Scientist: The target is Fumarase D from Enterobacterales: MKYSDTFMRQHEEMCQVVGNIVFALAEAGHDSHRENIVAVLRNELAEPGKWEPDQVLYLQLAIDLLNARQG

The starting nanobody, numbered sequentially along the chain, is: QVQLQESGGGLVQAGGSLRLSCAASGTPIFLYAAGWYRQAPGKEREFVAAIPNRLQIEYADSVKGRFTISRDNAKNTVYLQMNSLKPEDTAVYYCAVGSILFGGRRSRDYWGQGTQVTVSS

Structure prediction before any mutation:
Amino acid sequence: MKYSDTFMRQHEEMCQVVGNIVFALAEAGHDSHRENIVAVLRNELAEPGKWEPDQVLYLQLAIDLLNARQG
Amino acid sequence: QVQLQESGGGLVQAGGSLRLSCAASGTPIFLYAAGWYRQAPGKEREFVAAIPNRLQIEYADSVKGRFTISRDNAKNTVYLQMNSLKPEDTAVYYCAVGSILFGGRRSRDYWGQGTQVTVSS
Repeated sequence: MKYSDTFMRQHEEMCQVVGNIVFALAEAGHDSHRENIVAVLRNELAEPGKWEPDQVLYLQLAIDLLNARQG
Repeated sequence: QVQLQESGGGLVQAGGSLRLSCAASGTPIFLYAAGWYRQAPGKEREFVAAIPNRLQIEYADSVKGRFTISRDNAKNTVYLQMNSLKPEDTAVYYCAVGSILFGGRRSRDYWGQGTQVTVSS
């Protein structure tokens, strides 16, 4: 199965974001529970104008994937 | 918004020490790579030190062994300990942070207003 270049870039960006959050949480002495990762992502989204529209998309997609058990 | 407040600059004799502080507000500093830069009169701003994380610390050659960058995530503050100061370290020192969430790409950088360090002979 072949995926589009756009899909592969989006997936890689989401992985990098989550991975960087895991390392940052560990350095701050916090557990990398799903809820802690989602909290960081939501705080980043709450800052208006901080991120470009496609970066906002990647942050939201990461939240949605981490919360998949909700629906 | 992310805001940076610098302190600890001043006048010091050669061989002396100063500790610069950069207090961040508006965001947890642990999400950021932090660094110190300096600009002497008539010169371009130059890199001094960076702490992207606690293990990958980098220094300019001119300050290695004399300066130590660190951060305290609980206090949301970045430090630059400057020892064995020389007159050539005289400059305005700037704190800067940039998010590492996207590997540093297309991240907004935030800068302090700068603090003067003057080293007399």

Colleague: All structures and outcomes here are model predictions, untested by experiment.

Scientist: The binder's Phe102, in CDR3, packs against target Val17, Trp51, Gln55, Tyr58 and Leu59. Is F102W beneficial, detrimental or neutral?

Colleague: Beneficial in the prediction, so it carries forward. Tryptophan keeps those contacts and hydrogen-bonds to target Glu13, although binder Arg105 loses its salt bridge there. The larger ring probably fills this mostly hydrophobic site better while supplying an NH donor.

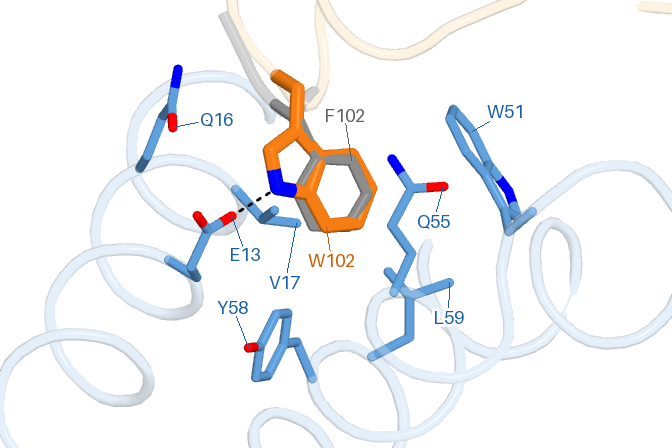
F102W near target Glu13, Val17 and Trp51, with the old side chain gray, the new orange and target residues blue. The close-ups each come from a single predicted structure, whose polar contacts are dashed; the text goes by what most predictions agree on, which may be fewer bonds.

Scientist: Also in CDR3, Gly103 grazes target Gln16 and Asn20, while Asp109 has no steady contact. How do G103L and D109E together affect complex formation?

Colleague: It is predicted to be favoured, and both join the best design so far. Leu103 only brushes target Asn20 and Glu109 makes no lasting contact, so the gain is unexplained and neither substitution can take the credit.

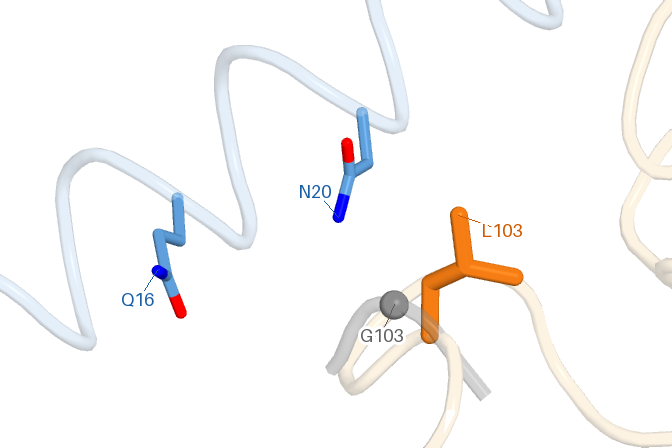
G103L beside target Gln16 and Asn20.

Scientist: The binder's Ile100 packs against target Asn20 and Ala24, with a backbone hydrogen bond to Asn20. Is I100L a stronger or weaker candidate?

Colleague: Much weaker, the model suggests. Leucine keeps the hydrogen bond but loses the packing. Isoleucine's branch near the backbone may suit this helix surface better.

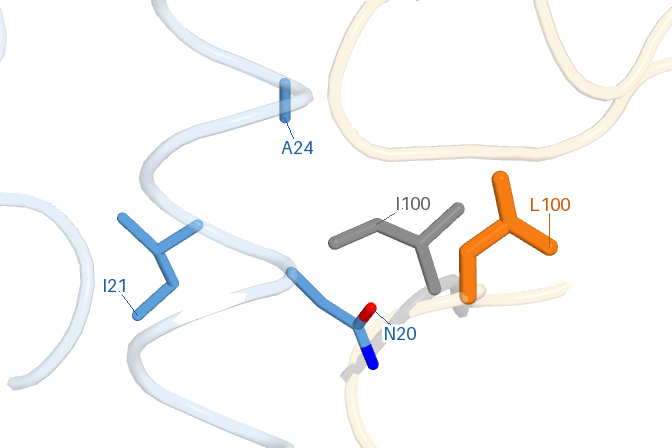
I100L with target Asn20, Ile21 and Ala24.

Scientist: Binder Trp102 bonds to target Glu13 and packs among Val17, Trp51 and their neighbours. Does W102Y tighten or loosen the modelled complex?

Colleague: It loosens it greatly, leaving no reliable binding position. Since phenylalanine is accommodated, tyrosine's hydroxyl may be the problem, perhaps pointing into nonpolar surroundings.

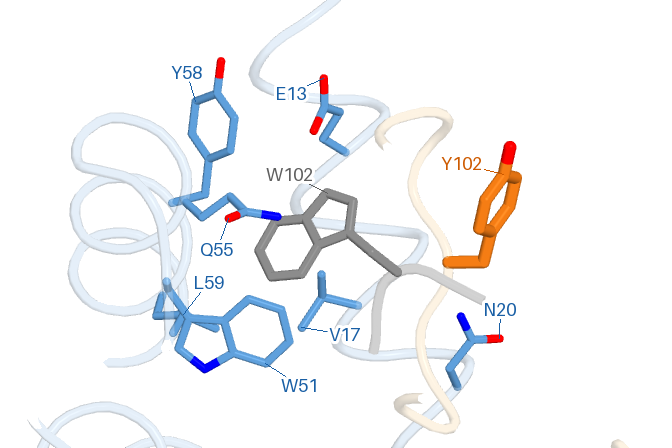
W102Y overlaid on the earlier pose, near target Glu13, Trp51 and Tyr58.

Scientist: Arg54, in CDR2, rests against target Glu27 and makes a backbone hydrogen bond to it. Does R54K, with W102K at that aromatic site, hurt binding?

Colleague: Yes, predicted binding suffers badly, and the model cannot place the binder confidently. A charge replacing the ring in a hydrophobic site is a plausible cause, but the two substitutions cannot be separated.

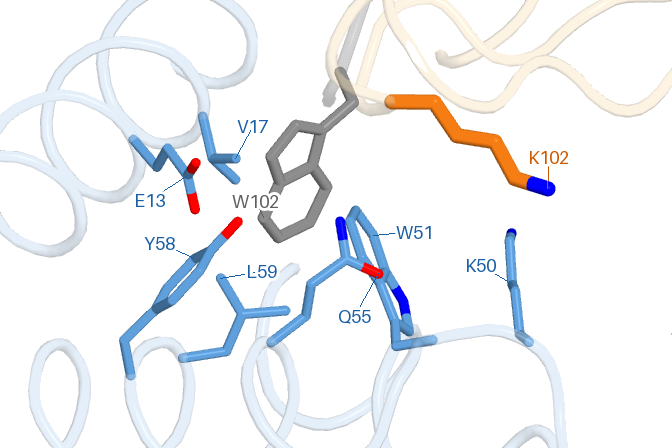
W102K among target Val17, Trp51, Tyr58 and Leu59.

Scientist: Back to binder Ile100, lying against target Asn20 and Ala24. Which label fits I100Y?

Colleague: Strongly detrimental, by prediction, with no dependable pose. Given the leucine result, this spot seems to need a particular shape, which a bulky ring presumably lacks.

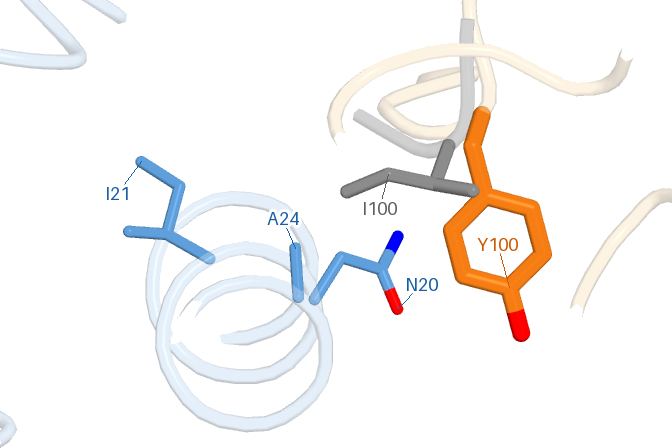
I100Y with target Asn20, Ile21 and Ala24.

Scientist: Asn53, in CDR2, just brushes target Glu27. What does N53H do to complex formation?

Colleague: It is predicted to be heavily disfavoured, and no convincing arrangement emerges. So faint a contact doesn't explain that; asparagine may help shape the loop.

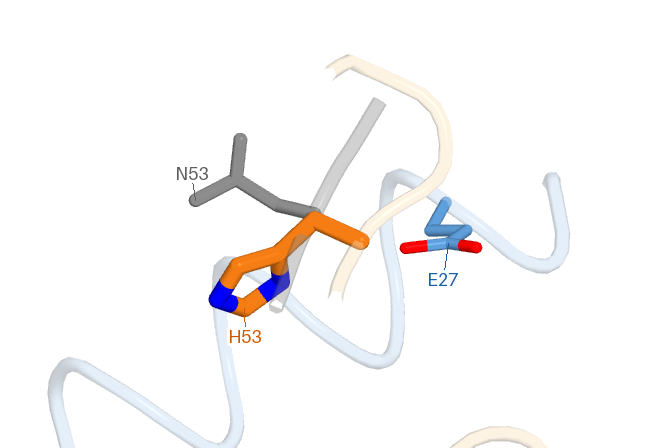
N53H near target Glu27.

Scientist: Binder Arg54 contacts target Glu27, and Ser99 in CDR3 packs against target Trp51. Do R54Y and S99G make a stronger or weaker candidate?

Colleague: Far weaker in the model, with the binder's placement uncertain. Tyrosine removes a positive charge beside an acid, while glycine removes a side chain and may make CDR3 more flexible. Either could be responsible.

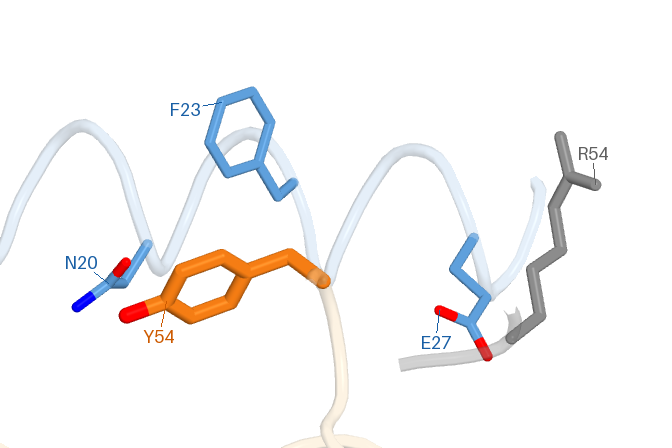
R54Y overlaid on the earlier pose, near target Phe23 and Glu27.

Scientist: Arg106, in CDR3, forms salt bridges with target Glu13 and Asp54, and meets Gln55 through packing and a backbone hydrogen bond. Does R106N tighten or loosen the complex?

Colleague: The computed complex loosens markedly. Asn106 holds no steady contact. Binder Arg105 takes over both salt bridges without rescuing the design, suggesting that the long side chain's position and its hold on target Gln55 matter alongside charge.

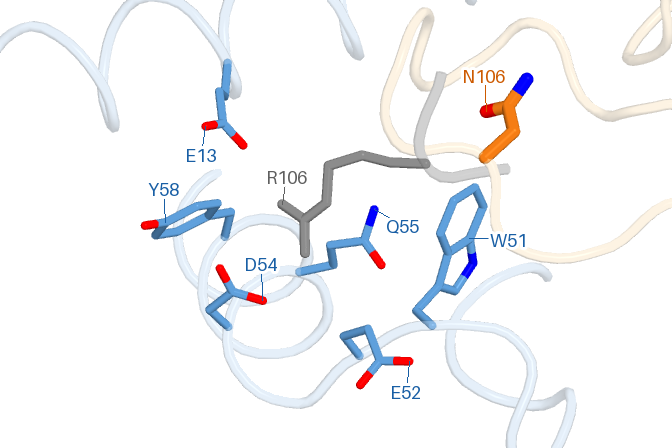
R106N with target Glu13, Asp54 and Gln55.

Scientist: Leu101, in CDR3, packs against target Val17, Ile21, Glu44 and Trp51, with a backbone hydrogen bond to Asn20. Does L101F hurt binding?

Colleague: Yes, severely in the prediction, which finds no trustworthy pose. A rigid ring probably fits this pocket poorly, despite being hydrophobic.

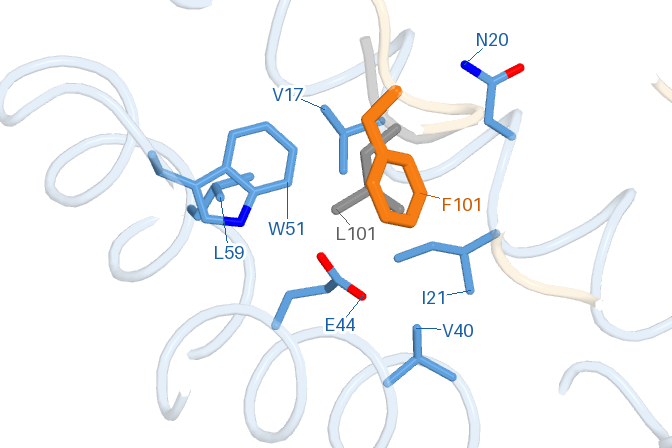
L101F among target Val17, Ile21, Glu44 and Trp51.

Scientist: Phe30, in CDR1, packs against target Ala24, Leu25, Ala28 and His30. How would you label F30Q combined with L101S in that same pocket?

Colleague: Highly detrimental, as modelled, with no well-defined complex. Both substitutions swap hydrophobic side chains for polar ones, probably weakening two patches at once, though their shares are unknown.

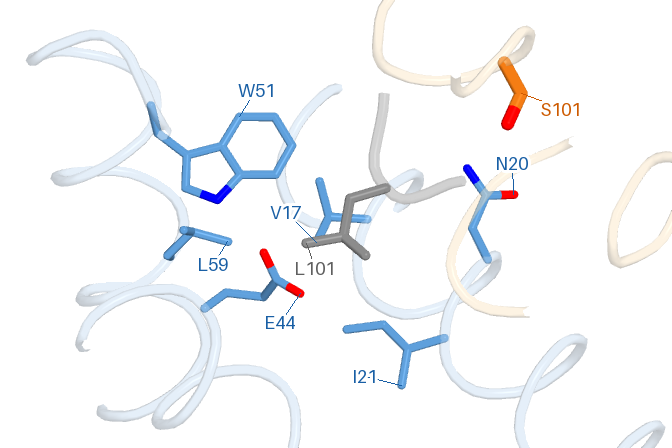
L101S overlaid on the earlier pose, among target Val17, Ile21 and Trp51.

Scientist: Binder Leu101 reaches target Val17 as well as Ile21, Glu44 and Trp51. How does its isomer, L101I, affect complex formation?

Colleague: It is predicted to be strongly disfavoured. Isoleucine misses Val17 but keeps the other contacts. Binder Ile100 loses target Ala24, and binder Arg106 loses its bonds to target Asp54 and Gln55, despite new loop contacts with target Glu13 and Gln16. Branching nearer the backbone may shift the whole loop.

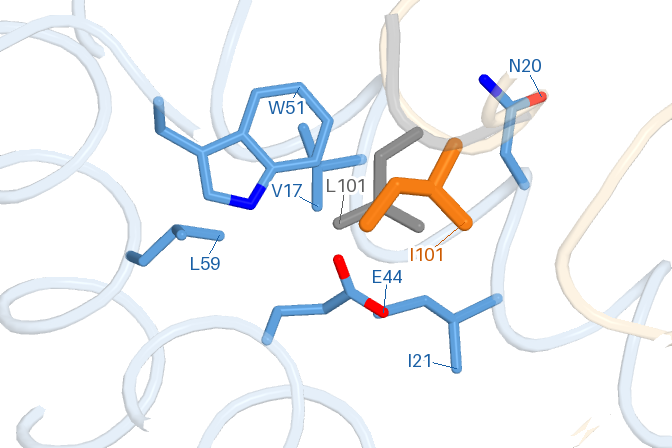
L101I among target Val17, Ile21, Glu44 and Trp51.

Scientist: And L101V, a smaller side chain in leucine's pocket: stronger or weaker?

Colleague: Weaker, according to the model, though less drastically. Valine also misses target Val17, with the same gains and losses along the loop, which fits the branching explanation. The contacts don't show why it fares better than isoleucine.

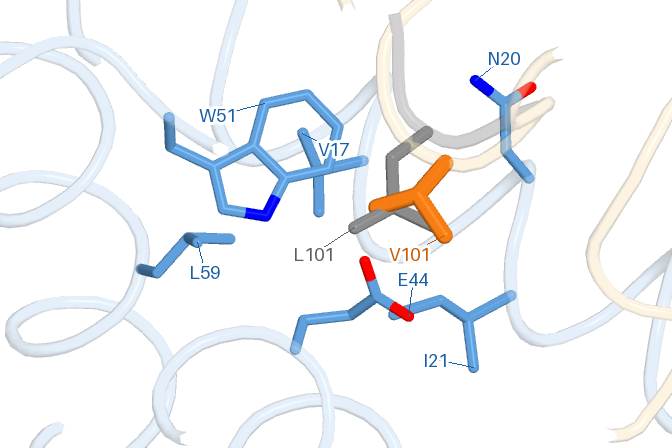
L101V among target Val17, Ile21, Glu44 and Trp51.

Scientist: Leu31, in CDR1, touches target Val40, and binder Ile100 touches target Asn20 and Ala24. Do L31I and I100L tighten or loosen the complex?

Colleague: They loosen the modelled complex greatly, and no credible pose remains. I100L is already very damaging alone, so this says little about L31I.

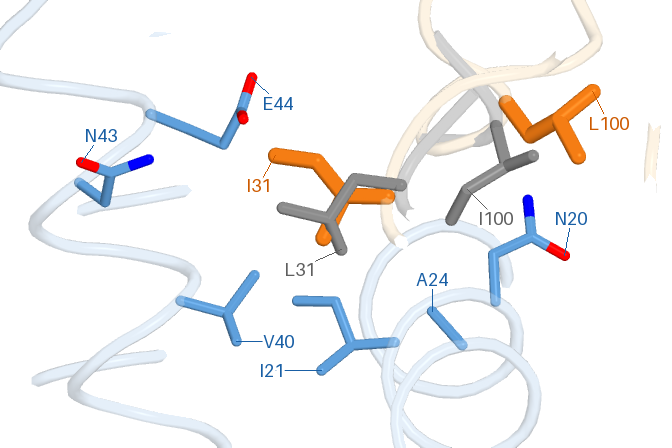
L31I and I100L near target Asn20, Ala24 and Val40.

Scientist: Binder Phe30 covers target Ala24, Leu25, Ala28 and His30, while Tyr110 in CDR3 grazes target Lys50. Does F30Y with Y110F hurt binding?

Colleague: No, predicted binding is essentially unchanged, and the pair is not kept. Tyr30 gains a hydrogen bond to target His30 but loses Leu25, perhaps an even trade. Phe110 has no stable contact, and the separate effects are unknown.

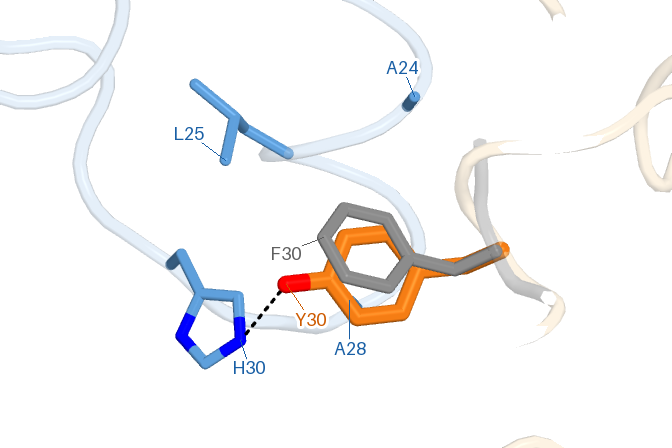
F30Y with target Ala24, Leu25, Ala28 and His30.

Scientist: Gln56, in CDR2, makes no steady contact with the target. Is Q56N beneficial, detrimental or neutral?

Colleague: Predicted to be beneficial, giving a new best design so far. Asn56 makes no steady contact either, but binder Arg108 now packs against target Lys50. The effect is presumably indirect, and the contacts don't reveal how it arises.

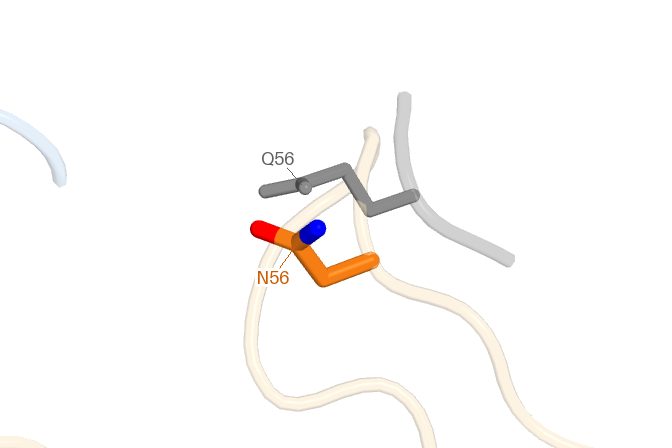
Q56N, with no target residue close enough to draw.

Scientist: In that design, binder Leu101 touches target Val17, Ile21, Glu44, Trp51 and Leu59, and still bonds to Asn20. What does L101W do to complex formation?

Colleague: It is predicted to be sharply disfavoured, with no settled binding position. Like phenylalanine, tryptophan is probably too bulky for this pocket.

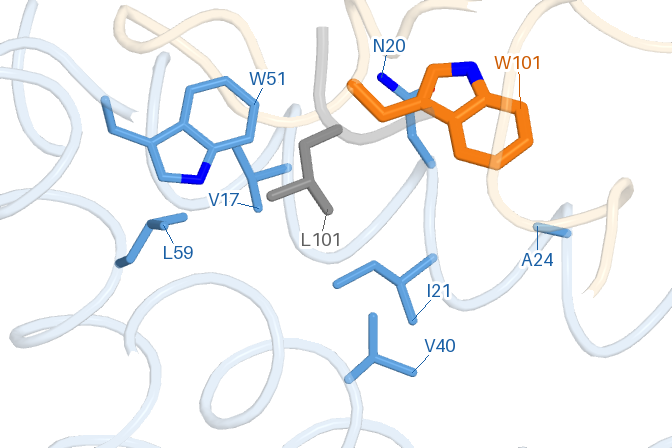
L101W overlaid on the earlier pose, among target Val17, Ile21, Trp51 and Leu59.

Scientist: Which design is best overall?

Colleague: The one carrying Q56N, F102W, G103L and D109E, predicted to bind far better than the start, with a confidently modelled interface: QVQLQESGGGLVQAGGSLRLSCAASGTPIFLYAAGWYRQAPGKEREFVAAIPNRLNIEYADSVKGRFTISRDNAKNTVYLQMNSLKPEDTAVYYCAVGSILWLGRRSREYWGQGTQVTVSS

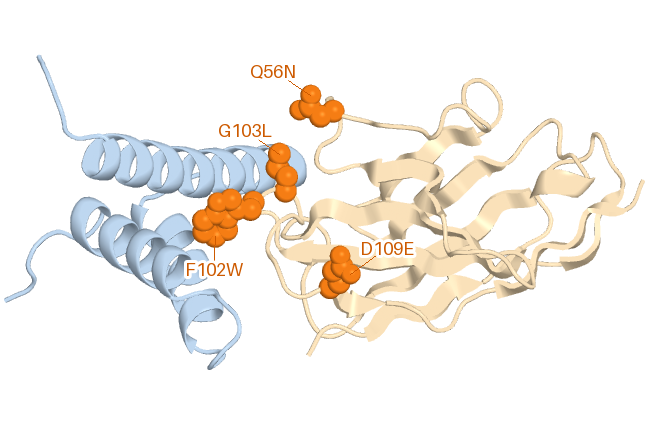
The final complex, with the target pale blue, the binder pale orange and the substituted side chains as orange spheres.

Scientist: What does this target want from a binder?

Colleague: The predictions favour a closely fitted hydrophobic stretch of CDR3. That means isoleucine at 100 against target Ala24, leucine at 101 reaching target Val17, Ile21 and Trp51, and tryptophan at 102 packing nearby and bonding to target Glu13. In CDR1, an aromatic ring at 30 covers target Ala24 and Ala28.

Around this core, binder arginines meet target acids: Arg106 at Asp54, Arg108 at Glu47, and Arg54 and framework Arg71 at Glu27, although only Arg106 is substituted alone.

The predictions argue against rings or altered branching at 100 and 101, tyrosine at 102, histidine at 53 and asparagine at 106. Even swapping leucine and isoleucine is costly at 100 and 101, so these positions appear to need the right shape as well as hydrophobicity.